The target is an acyltransferase from Leptospira.

Target sequence: MGRLYLYGADGEIRIGNDCSINTNVVVGGSGGLISIGNDVLIGPNVVLRTADHGTELGELMRKQRHKRGTIIIEDDVWIASNVVVTKDVKISVGSVIAAGAVVTRDTEPYSVNAGIPAKKIGMRRK

Starting binder, a 66-residue minibinder: MEKIYAGGYEFRVEIADDLRSVDITVFNEGGDEPIDRIPYPPSRNARTRAQVLSQVIQFVLSYVRQ

This is the structural model for those sequences.
């Protein structure tokens, strides 16, 4: 079996108005919640991962239940190409996520974030 | 089954296990009765459930812009 299958199909996606979501945006992880506000831009090849495998010692990870979570993307956010967002992250209003970043923690409003893991590198200019 | 909310609609999306068919049922958000039923054939390029869902999301965005 060479294909990756997502388990658990009871997820929910909410998408606000005036969003531009590019090709190959992948909602990975079964059964989570994704909330996308208004005026959001999501570049190509972005992965929004709403679930993780359990990693407890003493049990094979493939047999552990997925830990499901939520991704919240607020209004006026720009997620550039090839970004990965992990579960239980809020990308706050007006944030910019630079290409190739891996976002594992909430962002500050109007911040510019980059890297693996993503860190605030600045703020949007007035 | 995934649920997508956009444009005042609720889309209930059932993706077949073989990834060759999708049934999309459309409701007014909060409504009890479907207002549309759409058999959606994913493209052959979609090889995973997540890729199929990505194509469905693009369809949903196109639907709500009408």
């Amino acid at each position: 079996m060479g294909r990756l299958y997502l388990y658990g199909a009871d997820g929910e996606i909410r998408i606000g108005n005036d969003c531009s979501i590019n090709t190959n945006v992948v909602v990975g992880g079964s059964g989570g919640l994704i909330s996308i506000g208004n005026d959001v831009l999501i570049g190509p090849n972005v992965v929004l991962r709403t679930a993780d495998h359990g990693t407890e010692l003493g049990e094979l990870m493939r047999k552990q239940r997925h830990k499901r979570g939520t991704i919240i993307i607020e209004d006026d956010v720009w997620i550039a190409s090839n970004v990965v967002v992990t579960k239980d992250v809020k990308i706050s209003v007006g944030s910019v996520i630079a290409a190739g970043a891996v976002v594992t923690r909430d962002t500050e409003p109007y911040s510019v974030n980059a890297g693996i893991p993503a860190k605030k590198i600045g703020m949007r200019r007035k | 089954m995934e649920k997508i909310y956009a444009g005042g609609y609720e889309f209930r999306v059932e993706i077949a296990d073989d990834l060759r068919s999708v049934d999309i049922t459309v409701f007014n958000e909060g409504g009890d009765e479907p207002i549309d039923r759409i058999p959606y054939p994913p493209s052959r390029n979609a090889r995973t459930r997540a890729q199929v869902l990505s194509q469905v999301i693009q369809f949903v965005l196109s639907y709500v812009r009408q």

Nothing here rests on measurement: every structure and every effect on binding is a computed prediction.

## Candidate 1: A6Y and G7V

With A6Y and G7V, predicted binding regresses from the incumbent, here the starting design. At the end of the binder's first strand, Y6 rests against target I15, which alanine only grazes. In the adjoining loop, V7 brushes target I15 and N17. The added contact does not explain the loss, though the loop may miss glycine's flexibility.

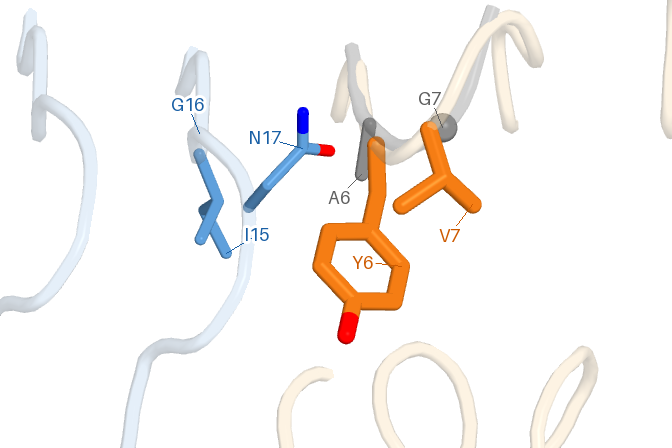
A6Y and G7V near target I15, G16 and N17, with old side chains gray, new ones orange and target residues blue. These views use one predicted model apiece and draw its polar contacts as dashes; the text follows the consensus of the predictions, so the two can differ.

## Candidate 2: R49A and L61A

The variant with R49A and L61A behaves as a compromised binder in the model. Both mutations shorten side chains on the binder's helix. A49 meets target L6, where arginine only skims A9. A61 keeps target I21 but loses I15. Other contacts rearrange, and binder Q58 gives up its hydrogen bond to target N22. Leucine's reach across the two isoleucines may be what is missing.

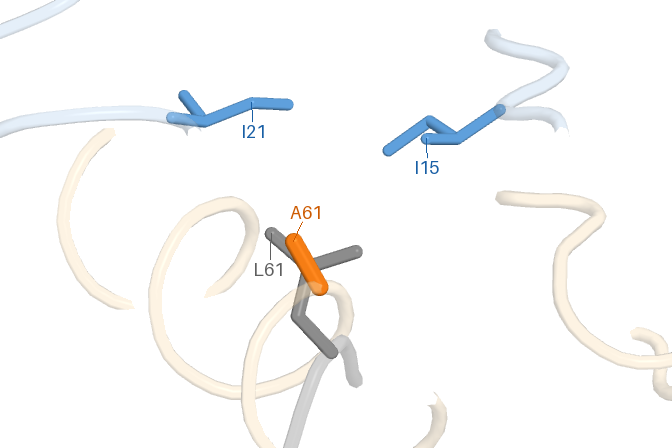
L61A beside target I15 and I21.

## Candidate 3: K3E and G7V

If you make K3E and G7V, predicted binding goes down sharply, and the binder has no reliable placement. In the incumbent, the K3 backbone hydrogen-bonds to target G11 and I13, pairing like a β-strand. A glutamate here could be repelled by target D10 and E12, although G7V also belongs to the previous unfavorable pair.

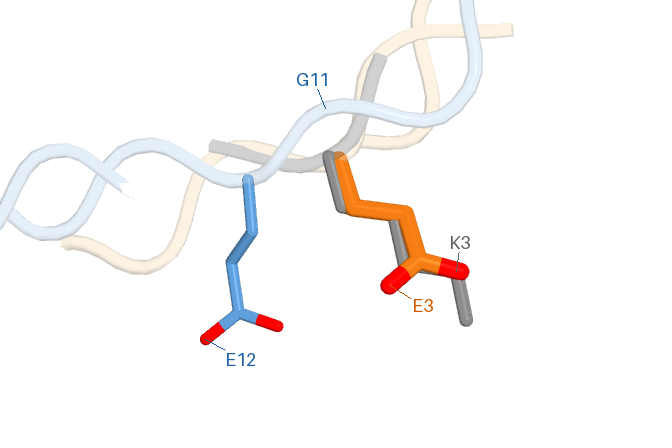
K3E, laid onto the earlier design's pose, near target G11 and E12.

## Candidate 4: E2K and R65I

If we introduce E2K and R65I, we see roughly steady predicted binding, and the incumbent stays. Binder E2 bonds to the backbone of target A9 and lies against A9 and G11. K2 instead bonds to the D10 backbone and lies along D10, G11 and I13. At the helix's end, I65 cannot reproduce arginine's hydrogen bond to the target C19 backbone. A gain may offset a loss, or both may matter little.

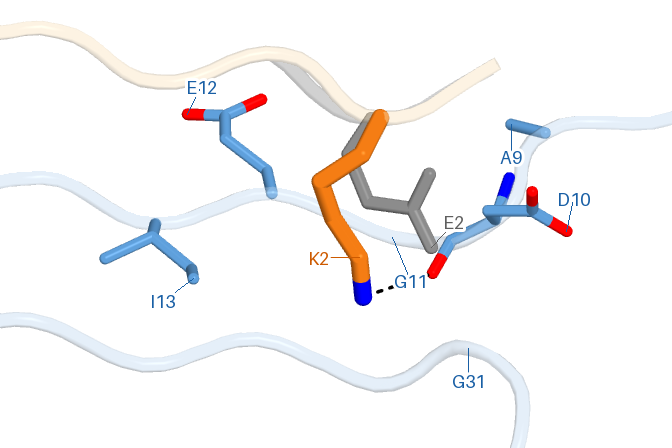
E2K among target A9 through I13 and G31.

## Candidate 5: K3R and Q58F

Pairing K3R with Q58F gives a predicted regression from the incumbent. R3 preserves the strand pairing with target G11 and I13. On the helix, F58 leans on target T23 but has no amide to continue glutamine's hydrogen bonds to the backbone of I21 and N22. That loss is the likelier cause.

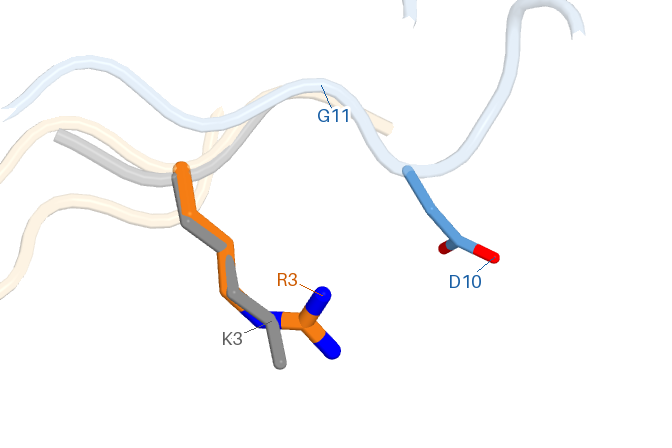
K3R near target D10 and G11.

## Candidate 6: K3V and Q58R

The K3V and Q58R variant is modelled as a severely compromised binder, without a dependable docked position. Valine retains the backbone groups that position 3 uses for pairing, whereas arginine may be too long to replace Q58 against target I21 and N22. With no trustworthy contacts to inspect, the blame remains uncertain.

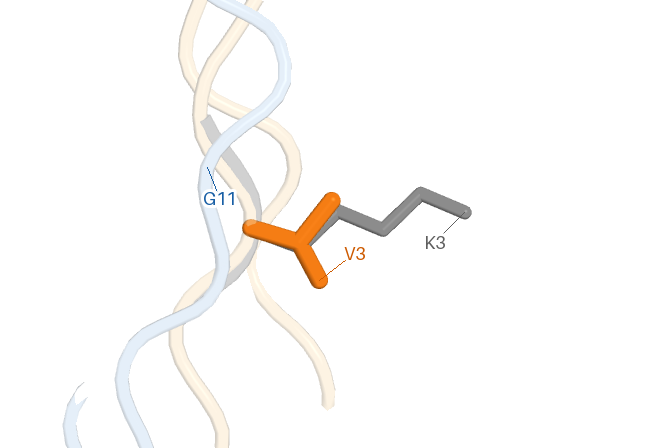
K3V, laid onto the earlier design's pose, beside target G11.

## Candidate 7: M1I and L61W

If you make M1I and L61W, expected binding falls steeply, and the model cannot settle on a complex. Binder M1 ordinarily pairs with the backbone of target A9, while L61 fits against I15 and I21. Tryptophan may overfill that hydrophobic site, though an effect of the branched isoleucine cannot be excluded.

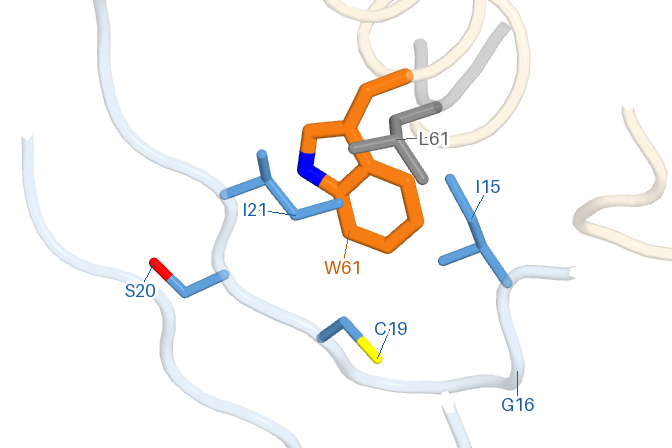
L61W near target I15, G16, C19, S20 and I21.

## Candidate 8: E2Q and E14V

If we introduce E2Q and E14V, we see tighter predicted binding, and this candidate becomes the incumbent. Q2 exchanges glutamate's contacts with target A9 for a hydrogen bond to the G11 backbone and contact with I13. Position 14, on the binder's second strand, makes no lasting target contact with either side chain. Both mutations remove negative charge, which plausibly suits a target bearing D10 and E12, and valine also favors strands.

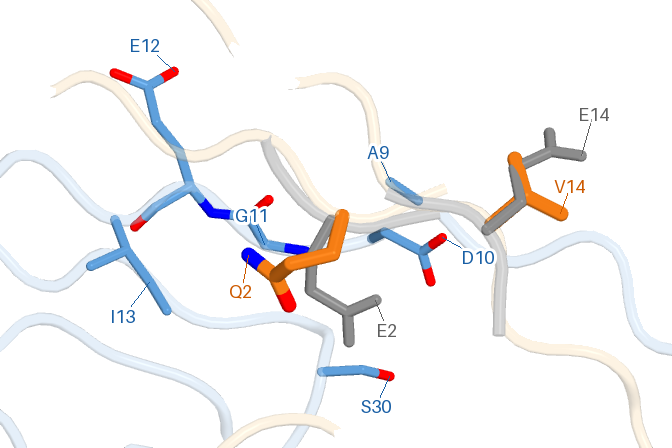
E2Q and E14V with target A9 through I13 and S30.

## Candidate 9: K3R and Q51K

Adding K3R and Q51K yields a predicted improvement on the incumbent, and both are carried forward. R3 keeps the same backbone bonds. K51 on the helix lightly touches target N24, where glutamine has no steady partner, and binder M1 gains a backbone bond to target D10. Since K3R also appears in candidate 5, its presence here strengthens the suspicion against Q58F, without showing which mutation helps now.

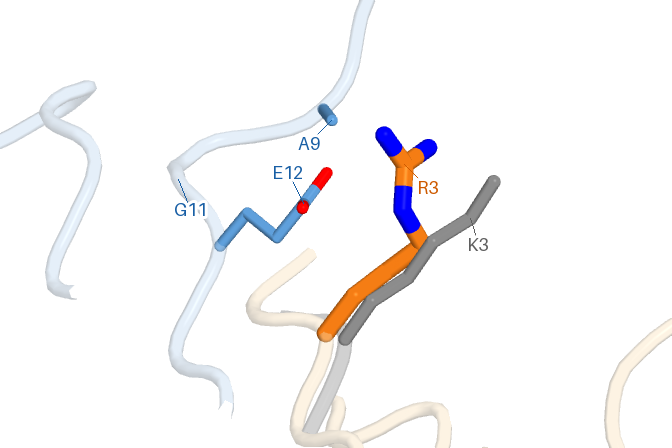
K3R near target A9, G11 and E12.

## Candidate 10: A50I and L61A

The variant carrying A50I and L61A behaves as a much weaker binder in prediction, with no credible binding arrangement. In the incumbent, A50 on the helix just reaches target V26 and V27, so isoleucine could crowd that strand. L61A again shortens the side chain spanning target I15 and I21. Either change could unseat the helix.

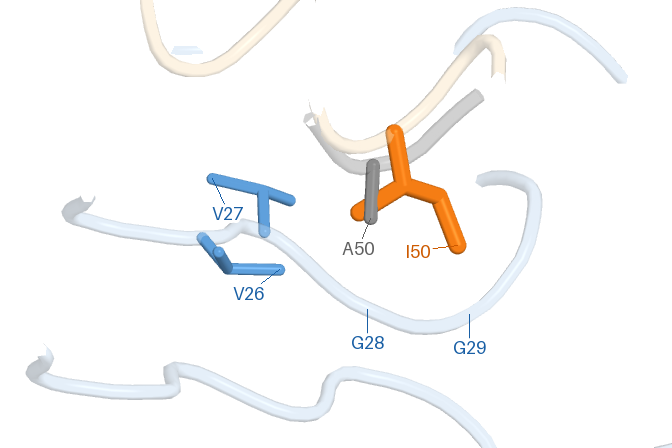
A50I facing target V26, V27, G28 and G29.

## Candidate 11: A6Y and D17N

If you make A6Y and D17N, computed binding goes down. Y6 again lies against target I15. In a binder loop, N17 bonds to the backbone of target R3, where aspartate only brushes target Y5. Meanwhile target D10 loses both its backbone bond to binder M1 and a salt bridge that the incumbent makes through R49. These losses may outweigh the new contacts.

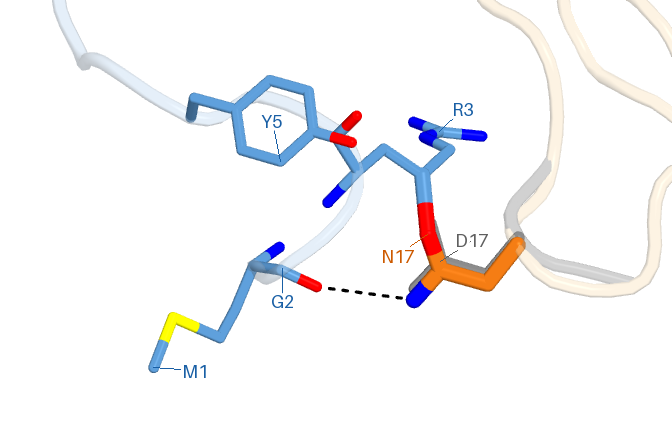
D17N near target M1, G2, R3 and Y5.

## Candidate 12: I4K and D17Y

If we introduce I4K and D17Y, we see far looser predicted binding and no well-defined complex. Binder I4 normally sits against target I13, and lysine would bring a charge into this nonpolar contact. That seems the likelier problem, though tyrosine also adds bulk at position 17, on the interface's margin near target Y5.

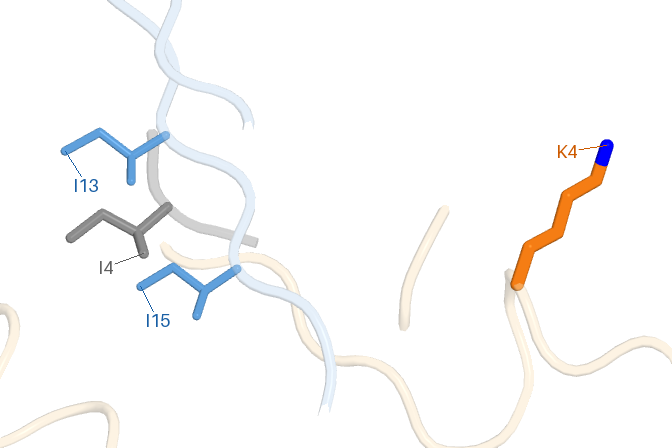
I4K, laid onto the earlier design's pose, near target I13 and I15.

## Candidate 13: Y5F and L53Y

With Y5F and L53Y, the prediction is a regression from the incumbent. Binder F5 retains contact with target E12 and R14 and backbone pairing with I13 and I15. Y53 on the helix still meets target V27. However, the binder's first residues shift their bonds toward target G8 and A9, Q2 leaves I13, and both M1 and R49 let go of D10. The larger ring at 53 may disturb the fit indirectly.

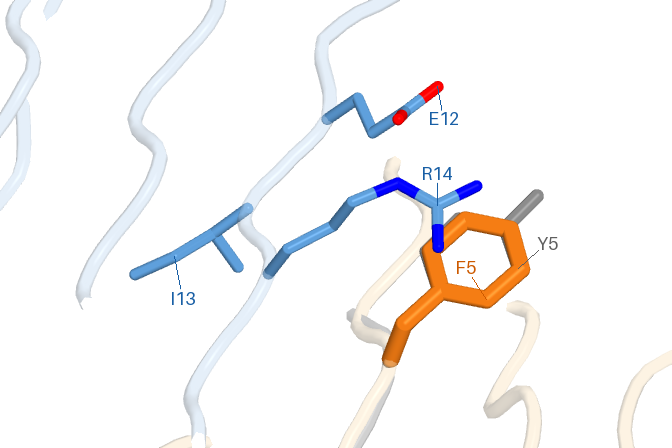
Y5F alongside target E12, I13 and R14.

## Candidate 14: Q2T and Q58N

The Q2T and Q58N variant behaves as a compromised binder in the model. T2 still touches target I13 but loses the hydrogen bond to G11. N58 keeps an amide yet, one methylene shorter, only grazes target I21 and N22. The salt bridge from binder R49 to target D10 also disappears. Both positions seem to benefit from glutamine's reach.

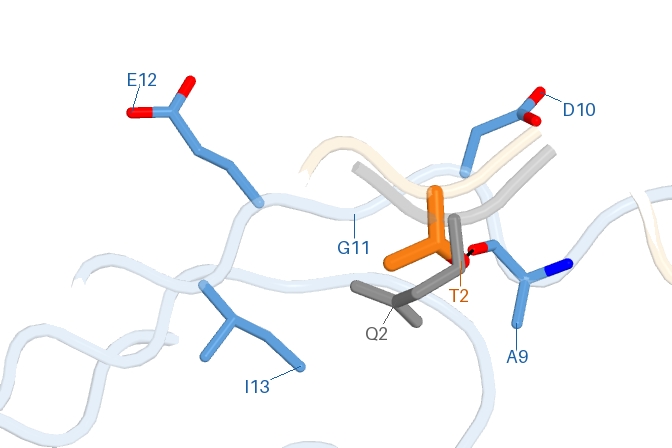
Q2T near target A9 through I13.

## Candidate 15: R3V and E29Q

If you make R3V and E29Q, predicted binding goes up, giving a new incumbent. V3 maintains the strand pairing and adds nonpolar contact with target Y7, which also gains hydrogen bonds from binder Y5 and E10. Binder M1 regains its backbone bond to target A9. These gains appear to outweigh the loss of binder Y5's contact with target E12 and of the salt bridge from loop residue E29 to target R14. Valine is evidently acceptable at position 3, which points toward Q58R in candidate 6, although the background differs.

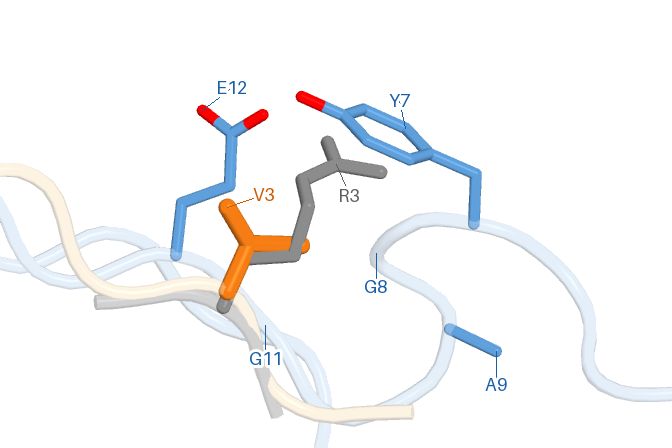
R3V near target Y7, G8, A9, G11 and E12.

## Candidate 16: V3Y and R49Y

If we introduce V3Y and R49Y, we see much looser predicted binding, with the binder in a different position. Y3 abandons target Y7, G11 and I13, pairing instead with the backbone of G2 and L4 and resting against target M1 and R3. Y49 cannot form arginine's salt bridge to D10 and finds no stable partner. Bulk at 3, the lost charge at 49, or both may disfavor the original site.

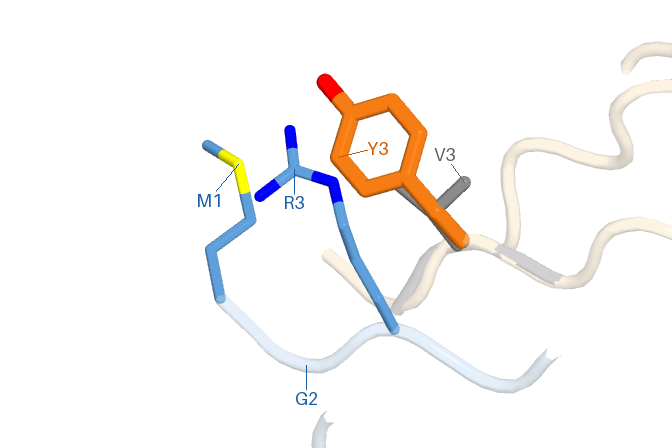
V3Y near target M1, G2 and R3, with the old binder laid onto the new pose.

## Candidate 17: V14I and L53F

Combining V14I and L53F gives a large predicted regression from the incumbent. Binder V14 by now touches target Y5, a contact I14 loses. F53 meets target I13 and V27 just as leucine does, but binder M1 loses its hold on target Y7 and D10, and Q2 its bond to G11. As in candidate 13, an aromatic ring at 53 accompanies disruption at the start of the binder's strand, suggesting limited room, though neither candidate isolates it.

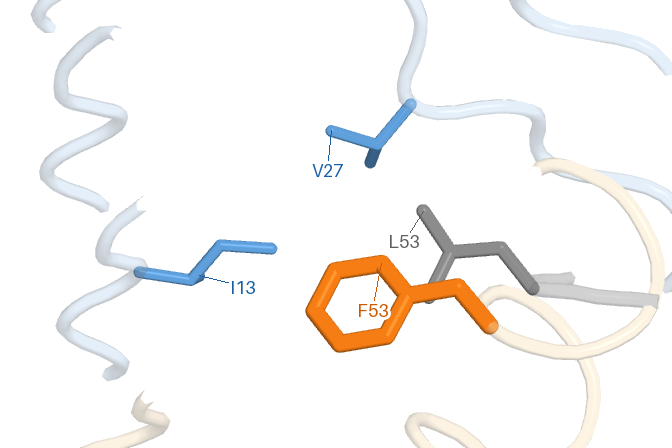
L53F beside target I13 and V27.

## What the predictions favor

The best design is candidate 15, which differs from the start by E2Q, K3V, E14V, E29Q and Q51K. It is predicted to bind far better than the starting design, with a confidently modelled interface.

Final sequence: MQVIYAGGYEFRVVIADDLRSVDITVFNQGGDEPIDRIPYPPSRNARTRAKVLSQVIQFVLSYVRQ

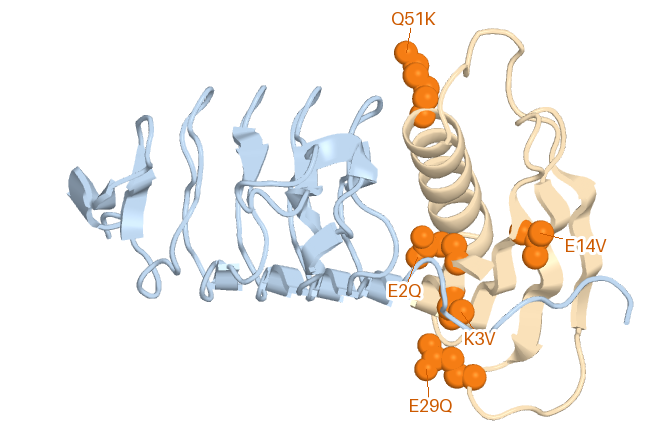
The whole final complex, with the target pale blue, the binder pale orange and side chains that differ from the start as orange spheres.

The predictions favor a binder whose first strand, residues 1 to 5, pairs with the target backbone between G8 and I15. Along it they favor glutamine at 2 to reach target G11, compact valine at 3 against target Y7, isoleucine at 4 against target I13, and tyrosine at 5, which joins binder E10 in hydrogen-bonding to Y7. On the second strand, binder R12 meets target Y7 and V14 meets target Y5.

On the helix, the favored side chains are aliphatic and of moderate size: binder L53, I57 and L61 cover target I13, I15, I21 and V27, with small A50 nearby. Polar residues complete the fit. Binder R49 pairs with target D10, while S54 and Q58 bond to exposed target backbone at V25 and at I21 and N22. Every candidate that replaces Q58 fares worse, whereas R65's bond to target C19 appears more negotiable.

Because the mutations come in pairs, individual assignments remain inferences. With that limit, the predictions argue against acidic residues near target D10 and E12, charge at binder position 4, aromatic rings at 53, a much smaller or larger side chain at 61, and added bulk at 6, 7 or 50.